# Nanobody variants against a Bacteroidota LysM domain-containing protein

The target was a LysM domain-containing protein from Bacteroidota: MKKLFSFLIAMFISAVAFSQARALRVENQTQCVQYYIIFGDELCICGNKYQSALFAINPGAVHNYNNSIPLGGTYPTTAAKSIVGARIPSGPILCQPPAGIVGEPPCGLPLTFTYTALNQNCSPCATTTARWYPAMACGQAILRFTP

The starting nanobody, numbered sequentially along its chain, was: QVQLVESGGGLVQAGGSLRLSCAASGRLSGNVPIGWFRQAPGKEREIVGAITWKYGQEYYADSVRGRVTISRDYAQNTVYLQMNSLKPEDTAVYYCAAVRKESGLLTLEPSEYDYWGQGTQVTVSS

Folding the sequences together gives this model.
Amino acid sequence: MKKLFSFLIAMFISAVAFSQARALRVENQTQCVQYYIIFGDELCICGNKYQSALFAINPGAVHNYNNSIPLGGTYPTTAAKSIVGARIPSGPILCQPPAGIVGEPPCGLPLTFTYTALNQNCSPCATTTARWYPAMACGQAILRFTP
Amino acid sequence: QVQLVESGGGLVQAGGSLRLSCAASGRLSGNVPIGWFRQAPGKEREIVGAITWKYGQEYYADSVRGRVTISRDYAQNTVYLQMNSLKPEDTAVYYCAAVRKESGLLTLEPSEYDYWGQGTQVTVSS
Repeated sequence: MKKLFSFLIAMFISAVAFSQARALRVENQTQCVQYYIIFGDELCICGNKYQSALFAINPGAVHNYNNSIPLGGTYPTTAAKSIVGARIPSGPILCQPPAGIVGEPPCGLPLTFTYTALNQNCSPCATTTARWYPAMACGQAILRFTP
Repeated sequence: QVQLVESGGGLVQAGGSLRLSCAASGRLSGNVPIGWFRQAPGKEREIVGAITWKYGQEYYADSVRGRVTISRDYAQNTVYLQMNSLKPEDTAVYYCAAVRKESGLLTLEPSEYDYWGQGTQVTVSS
């Protein structure tokens, strides 16, 4: 009984270590425009070989990416790659905003980044938390911005 | 071009408070971050928090959120770290750091900071 239980725990641990995001849903539940750049690498590799275009997401909006192909930037358009995490600029580029990083915990990335989001005129908009909800079994991760 | 000098470290009992100061020589400009970092023995240097110079955006590590406050004083060209409810695990050398003016996206990682102070020891006894 103990050997079978230990075997199942080991198999479960191995399965968890295998999962990486292949899809992403982005949700902005704040009253501010938010920004993100997705990054990732070859499948099953923790890295940032590929980076998306800079995206802006309006208050209340949702962006869905069923795979990495539409992400733009340095992501290939011919084959889907992993989604590892995101860089989160704390405002428009013209404001010289610092960026945080969130992403998949097996890759050593934090789940949250809390910041003062800026409006397009660089005035404070609101305190915002960007939160990464990890994918399971190579599925969909969620990036959610909340007050 | 910018020199940073920390002060205010010392020995304090658990539950106590301490205010660290970072005096900058030279002008801080733009919305660059000025960060407070710490390094405990045998550990890597980690961010405590940061403040951006122009727009005052505040950032705090989760391990200290709610217990620390970063502020800035334009007239004295100084950044402060107020630490409350100190714990023995807060024992470390605390560093002030600043980013050289750059274009593009900045991060809050230690490798992004160009100017570093000498550090000030904070010791929290049980």

Binding was never measured; all structures and outcomes described here were computed predictions.

## 1. Q57D/L106V

The Q57D/L106V variant was predicted to bind far less tightly than the starting nanobody, which remained the working design. In the binder's CDR2, Gln57 had hydrogen-bonded to target Ser90 and the Thr116 backbone while packing against Thr116 and Leu118. In CDR3, Leu106 had shared a backbone hydrogen bond with target Ala99. The variant could not be placed reliably. Aspartate may have been too short for glutamine's bonds, but the two mutations' effects were inseparable.

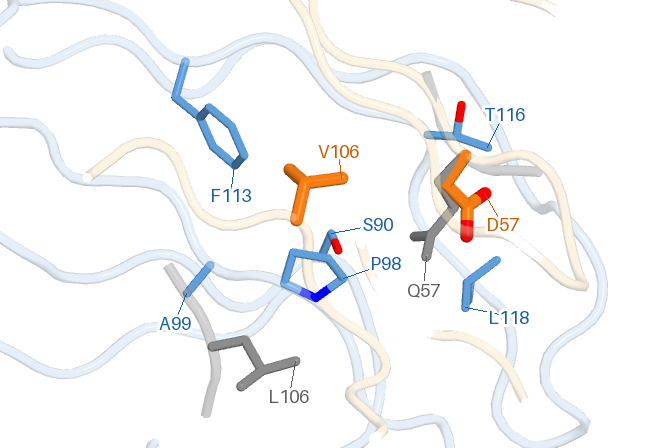
Q57D/L106V on the working design's pose, with old side chains gray, new ones orange and target residues, including Ser90, Ala99 and Thr116, blue. Only one of the repeated predictions is pictured each time, with dashes for its possible hydrogen bonds; the text counts only contacts that most of the models share.

## 2. P33Y

P33Y was expected to disfavor complex formation strongly. Pro33 in the binder's CDR1 had rested against target Pro98, and no dependable binding mode emerged with tyrosine. The large aromatic ring plausibly could not reproduce the close fit between two compact prolines.

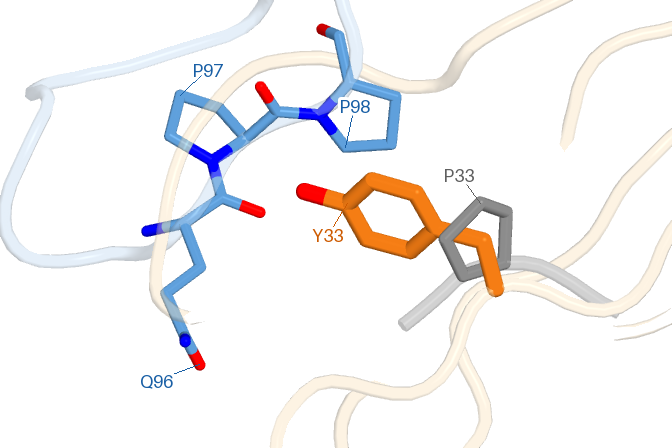
P33Y overlaid beside target Gln96, Pro97 and Pro98.

## 3. Q57E

The binder was changed by Q57E, and severe impairment of predicted binding followed. The variant's position on the target was uncertain. Glutamate retains glutamine's length but is charged and lacks a side-chain hydrogen-bond donor, suggesting that the bonds to target Ser90 and Thr116 depended on the neutral amide.

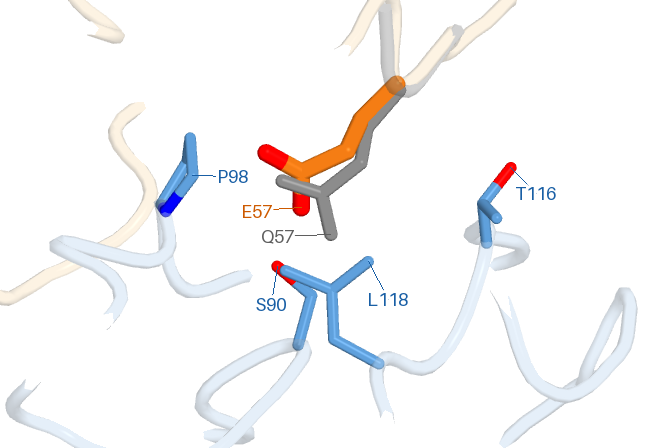
Q57E overlaid beside target Ser90, Thr116 and Leu118.

## 4. E58K

The E58K variant was modelled as binding much more weakly than the working design. Binder Glu58, in CDR2, had only grazed target Thr114, Tyr115 and Thr116, and lysine gave no trustworthy pose. The charge reversal may have mattered, but such light contacts did not explain the loss.

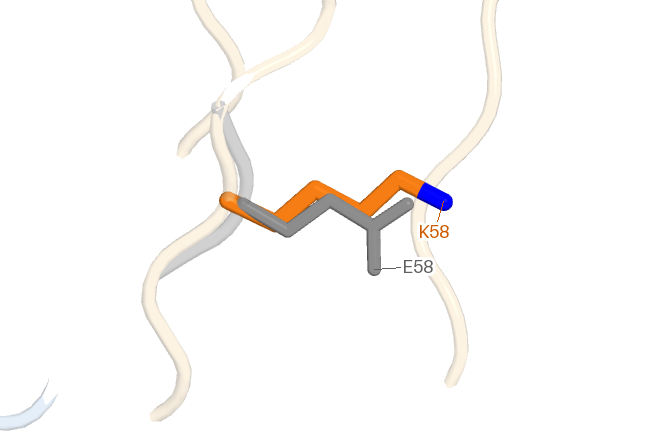
E58K overlaid, with no target residue close enough to draw.

## 5. L106I

L106I was predicted to work heavily against complex formation, and left the binder's placement unresolved. Binder Leu106 had bonded to target Ala99 through its backbone, as isoleucine could in principle. Isoleucine, however, branches at the β-carbon, next to the main chain, and may have disturbed the loop's shape.

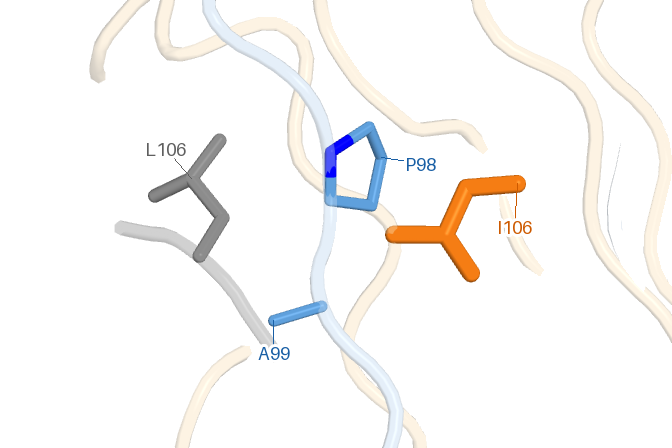
L106I overlaid beside target Pro98 and Ala99.

## 6. G30H/Y55V

Introducing G30H/Y55V brought a large decline in computed binding. Binder Gly30 in CDR1 had scarcely met target Gln96, whereas Tyr55 in CDR2 had covered target Cys95, Leu118 and Cys122. No convincing complex emerged. Valine offers this nonpolar patch less surface, although the added histidine could also have been responsible.

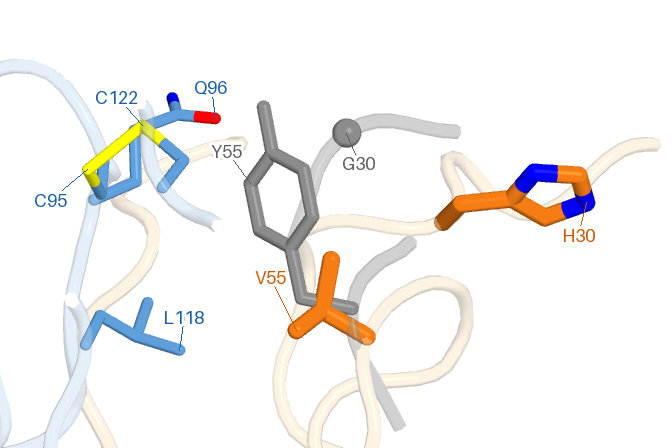
G30H/Y55V overlaid beside target Cys95, Gln96, Leu118 and Cys122.

## 7. P33A

The P33A variant was expected to bind less tightly than the working design, though the penalty was milder than for tyrosine. Its pose was also uncertain. With both a larger and a smaller replacement disfavored, binder Pro33 probably contributed through its fit against target Pro98, its stiffening of CDR1, or both.

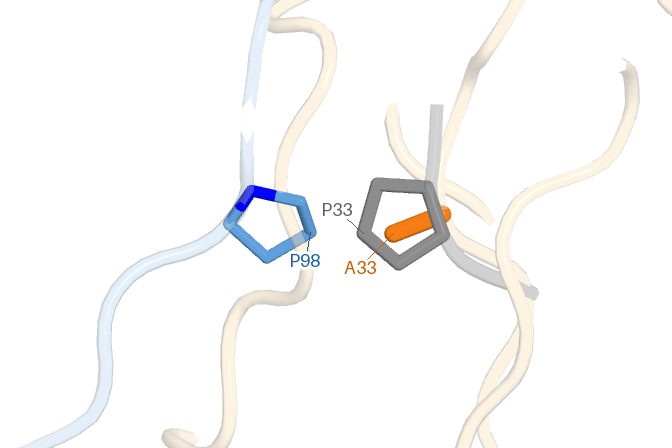
P33A overlaid beside target Pro98.

## 8. E102L/T107L

E102L/T107L was predicted to favor complex formation, and this variant became the working design. In the binder's CDR3, Glu102 had only brushed target Gln96, as Thr107 had target Arg87 and Ala99. Leu102 now packed against Gln96, while Leu107 lay against target Pro98 and Phe113. The backbones of binder Leu105 and Leu107 both gained hydrogen bonds to that of Ala99.

In exchange, binder Pro33 and Tyr59 lost their packing against Pro98, and Tyr59 its hydrogen bond to target Ser90. The added nonpolar surface probably seated CDR3 more closely, but neither mutation could be credited alone.

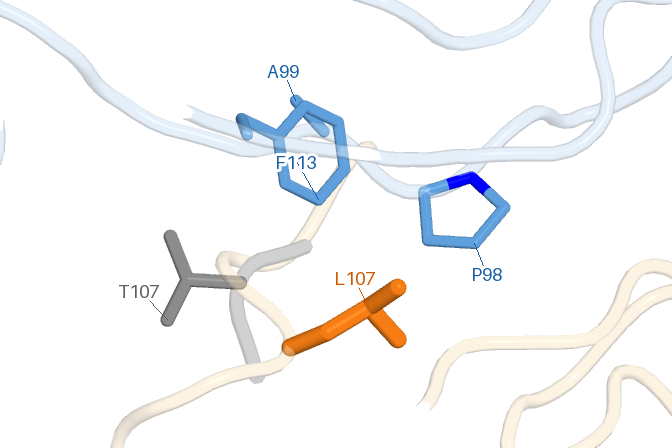
T107L beside target Pro98, Ala99 and Phe113, with the previous binder laid onto the new pose.

## 9. L105V

The new working design was changed by L105V, and modelled binding fell sharply. Binder Leu105 had formed a backbone hydrogen bond with target Ala99, whereas the valine variant had no reliable placement. A β-branch may have crowded the main chain where it approached the target.

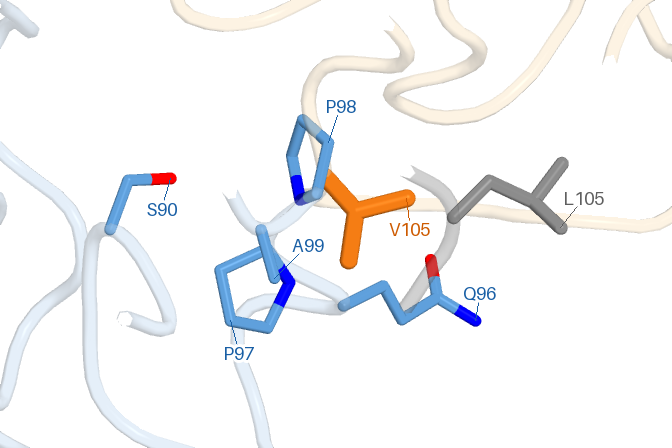
L105V overlaid beside target Ser90 and Gln96 through Ala99.

## 10. Q57V/L106I

The Q57V/L106I variant was predicted to bind far more weakly than the working design, with no well-defined pose. Valine could not supply binder Gln57's side-chain hydrogen bonds to target Ser90 and Thr116. Binder Leu106 by now only skimmed target Arg87 and Ala99 through Ile101, but isoleucine had already been unfavorable there, so both mutations may have contributed.

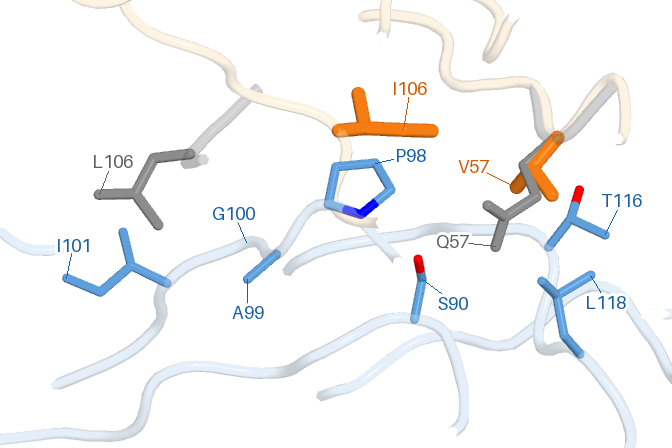
Q57V/L106I overlaid beside target Ser90, Ala99, Ile101 and Thr116.

## 11. Y55I

Y55I was computed to disfavor complex formation greatly, and its new contacts could not be established. Isoleucine is hydrophobic, yet it probably could not replace the broad, flat ring that binder Tyr55 had laid across target Cys95, Leu118 and Cys122.

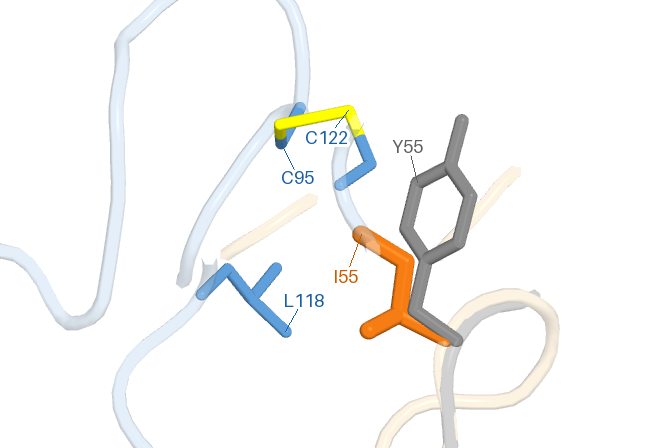
Y55I overlaid beside target Cys95, Leu118 and Cys122.

## 12. L106R

With L106R, the expected consequence for binding was a major impairment. Binder Leu106 had lightly touched target Arg87, Ala99, Gly100 and Ile101. Arginine would have brought a positive charge near Arg87 and an otherwise largely nonpolar stretch, although without a credible pose any repulsion remained an inference.

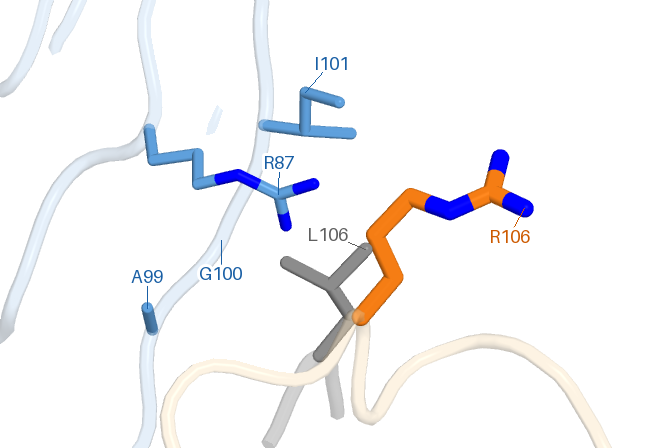
L106R overlaid beside target Arg87, Ala99, Gly100 and Ile101.

## 13. Q57M/L105W

The Q57M/L105W variant was modelled as binding much less tightly than the working design and could not be positioned with confidence. Methionine lacked the amide that had linked binder Gln57 to target Ser90 and Thr116, while tryptophan may have been too bulky where binder residue 105 bonded to target Ala99. Either could have caused the loss.

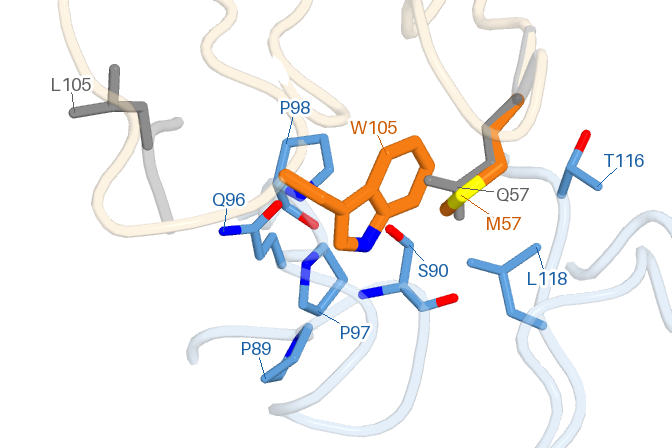
Q57M/L105W overlaid beside target Pro89, Ser90, Pro98 and Thr116.

## 14. G104Y/E109P

G104Y/E109P was predicted to hinder complex formation severely. Neither CDR3 residue had touched the target consistently, and the variant yielded no dependable pose, so contacts offered no explanation. Removing a flexible glycine or introducing a rigid proline could have reshaped the loop.

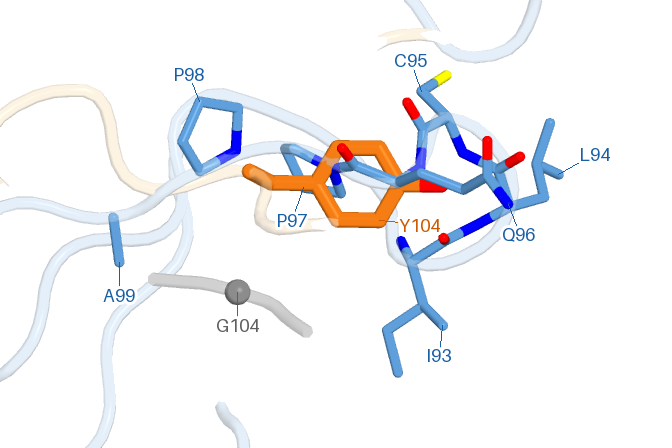
G104Y overlaid beside target Ile93 through Ala99.

## 15. L105A

The binder was changed by L105A, and a large enhancement of predicted binding followed, so the mutation joined the working design. Ala105 kept the backbone hydrogen bond to target Ala99. Nearby, binder Gly104 gained a backbone hydrogen bond with target Pro97, and binder Ser103 packed against target Gln96. Binder Pro33 also regained its contact with target Pro98.

Binder Glu58 lost a backbone hydrogen bond to target Thr116, and framework Arg65 its packing against target Thr114. Unlike valine, alanine reduces bulk without a β-branch, which plausibly let the CDR3 main chain settle against the target.

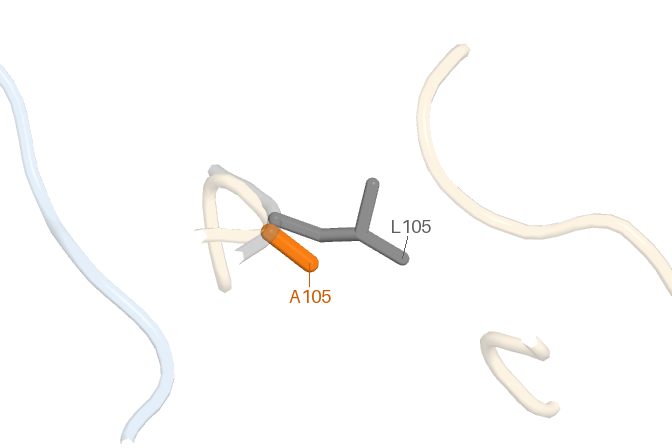
L105A, with no target residue close enough to draw.

## 16. Y55M

The Y55M variant was expected to bind far less tightly than the updated working design. Binder Tyr55 had still contacted target Cys95, Leu118 and Cys122, and methionine gave no secure placement. Because a flexible, unbranched chain fared poorly, as isoleucine had, this patch appeared to prefer tyrosine's ring to hydrophobicity alone.

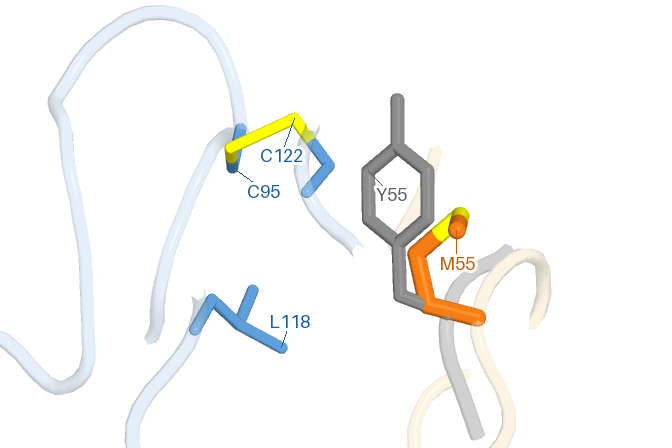
Y55M overlaid beside target Cys95, Leu118 and Cys122.

## The final design and the target's preferences

The best design carried E102L/L105A/T107L and was predicted to bind far better than the starting nanobody, with moderate confidence in its modelled interface.

Its sequence was: QVQLVESGGGLVQAGGSLRLSCAASGRLSGNVPIGWFRQAPGKEREIVGAITWKYGQEYYADSVRGRVTISRDYAQNTVYLQMNSLKPEDTAVYYCAAVRKLSGALLLEPSEYDYWGQGTQVTVSS

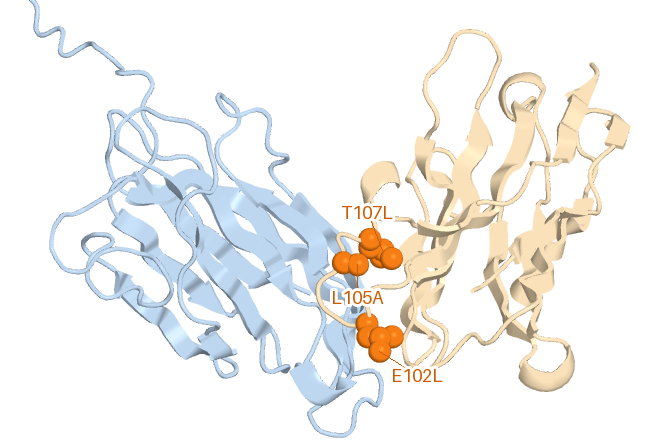
The final complex, with the target pale blue, the binder pale orange and the E102L/L105A/T107L side chains as orange spheres.

The predictions favored a CDR3 lying along target Gln96 to Gly100, held by backbone hydrogen bonds from binder Gly104, Ala105 and Leu107. Position 105 did best with a small, unbranched side chain. Leucines at 102 and 107 helped as a pair and ended against target Gln96 and Pro98. Binder Leu106 packed against target Arg87, Ala99 and Gly100, and binder Leu108, never varied, against target Phe113.

Outside CDR3, the predictions favored retaining compact Pro33 against target Pro98, aromatic Tyr55 over target Cys95, Leu118 and Cys122, and the neutral amide of Gln57 beside target Ser90 and Thr116. They argued against tyrosine or alanine at binder position 33, aliphatic replacements at 55, negative charge at 57, positive charge at 58 or 106, and β-branching at 105 or 106.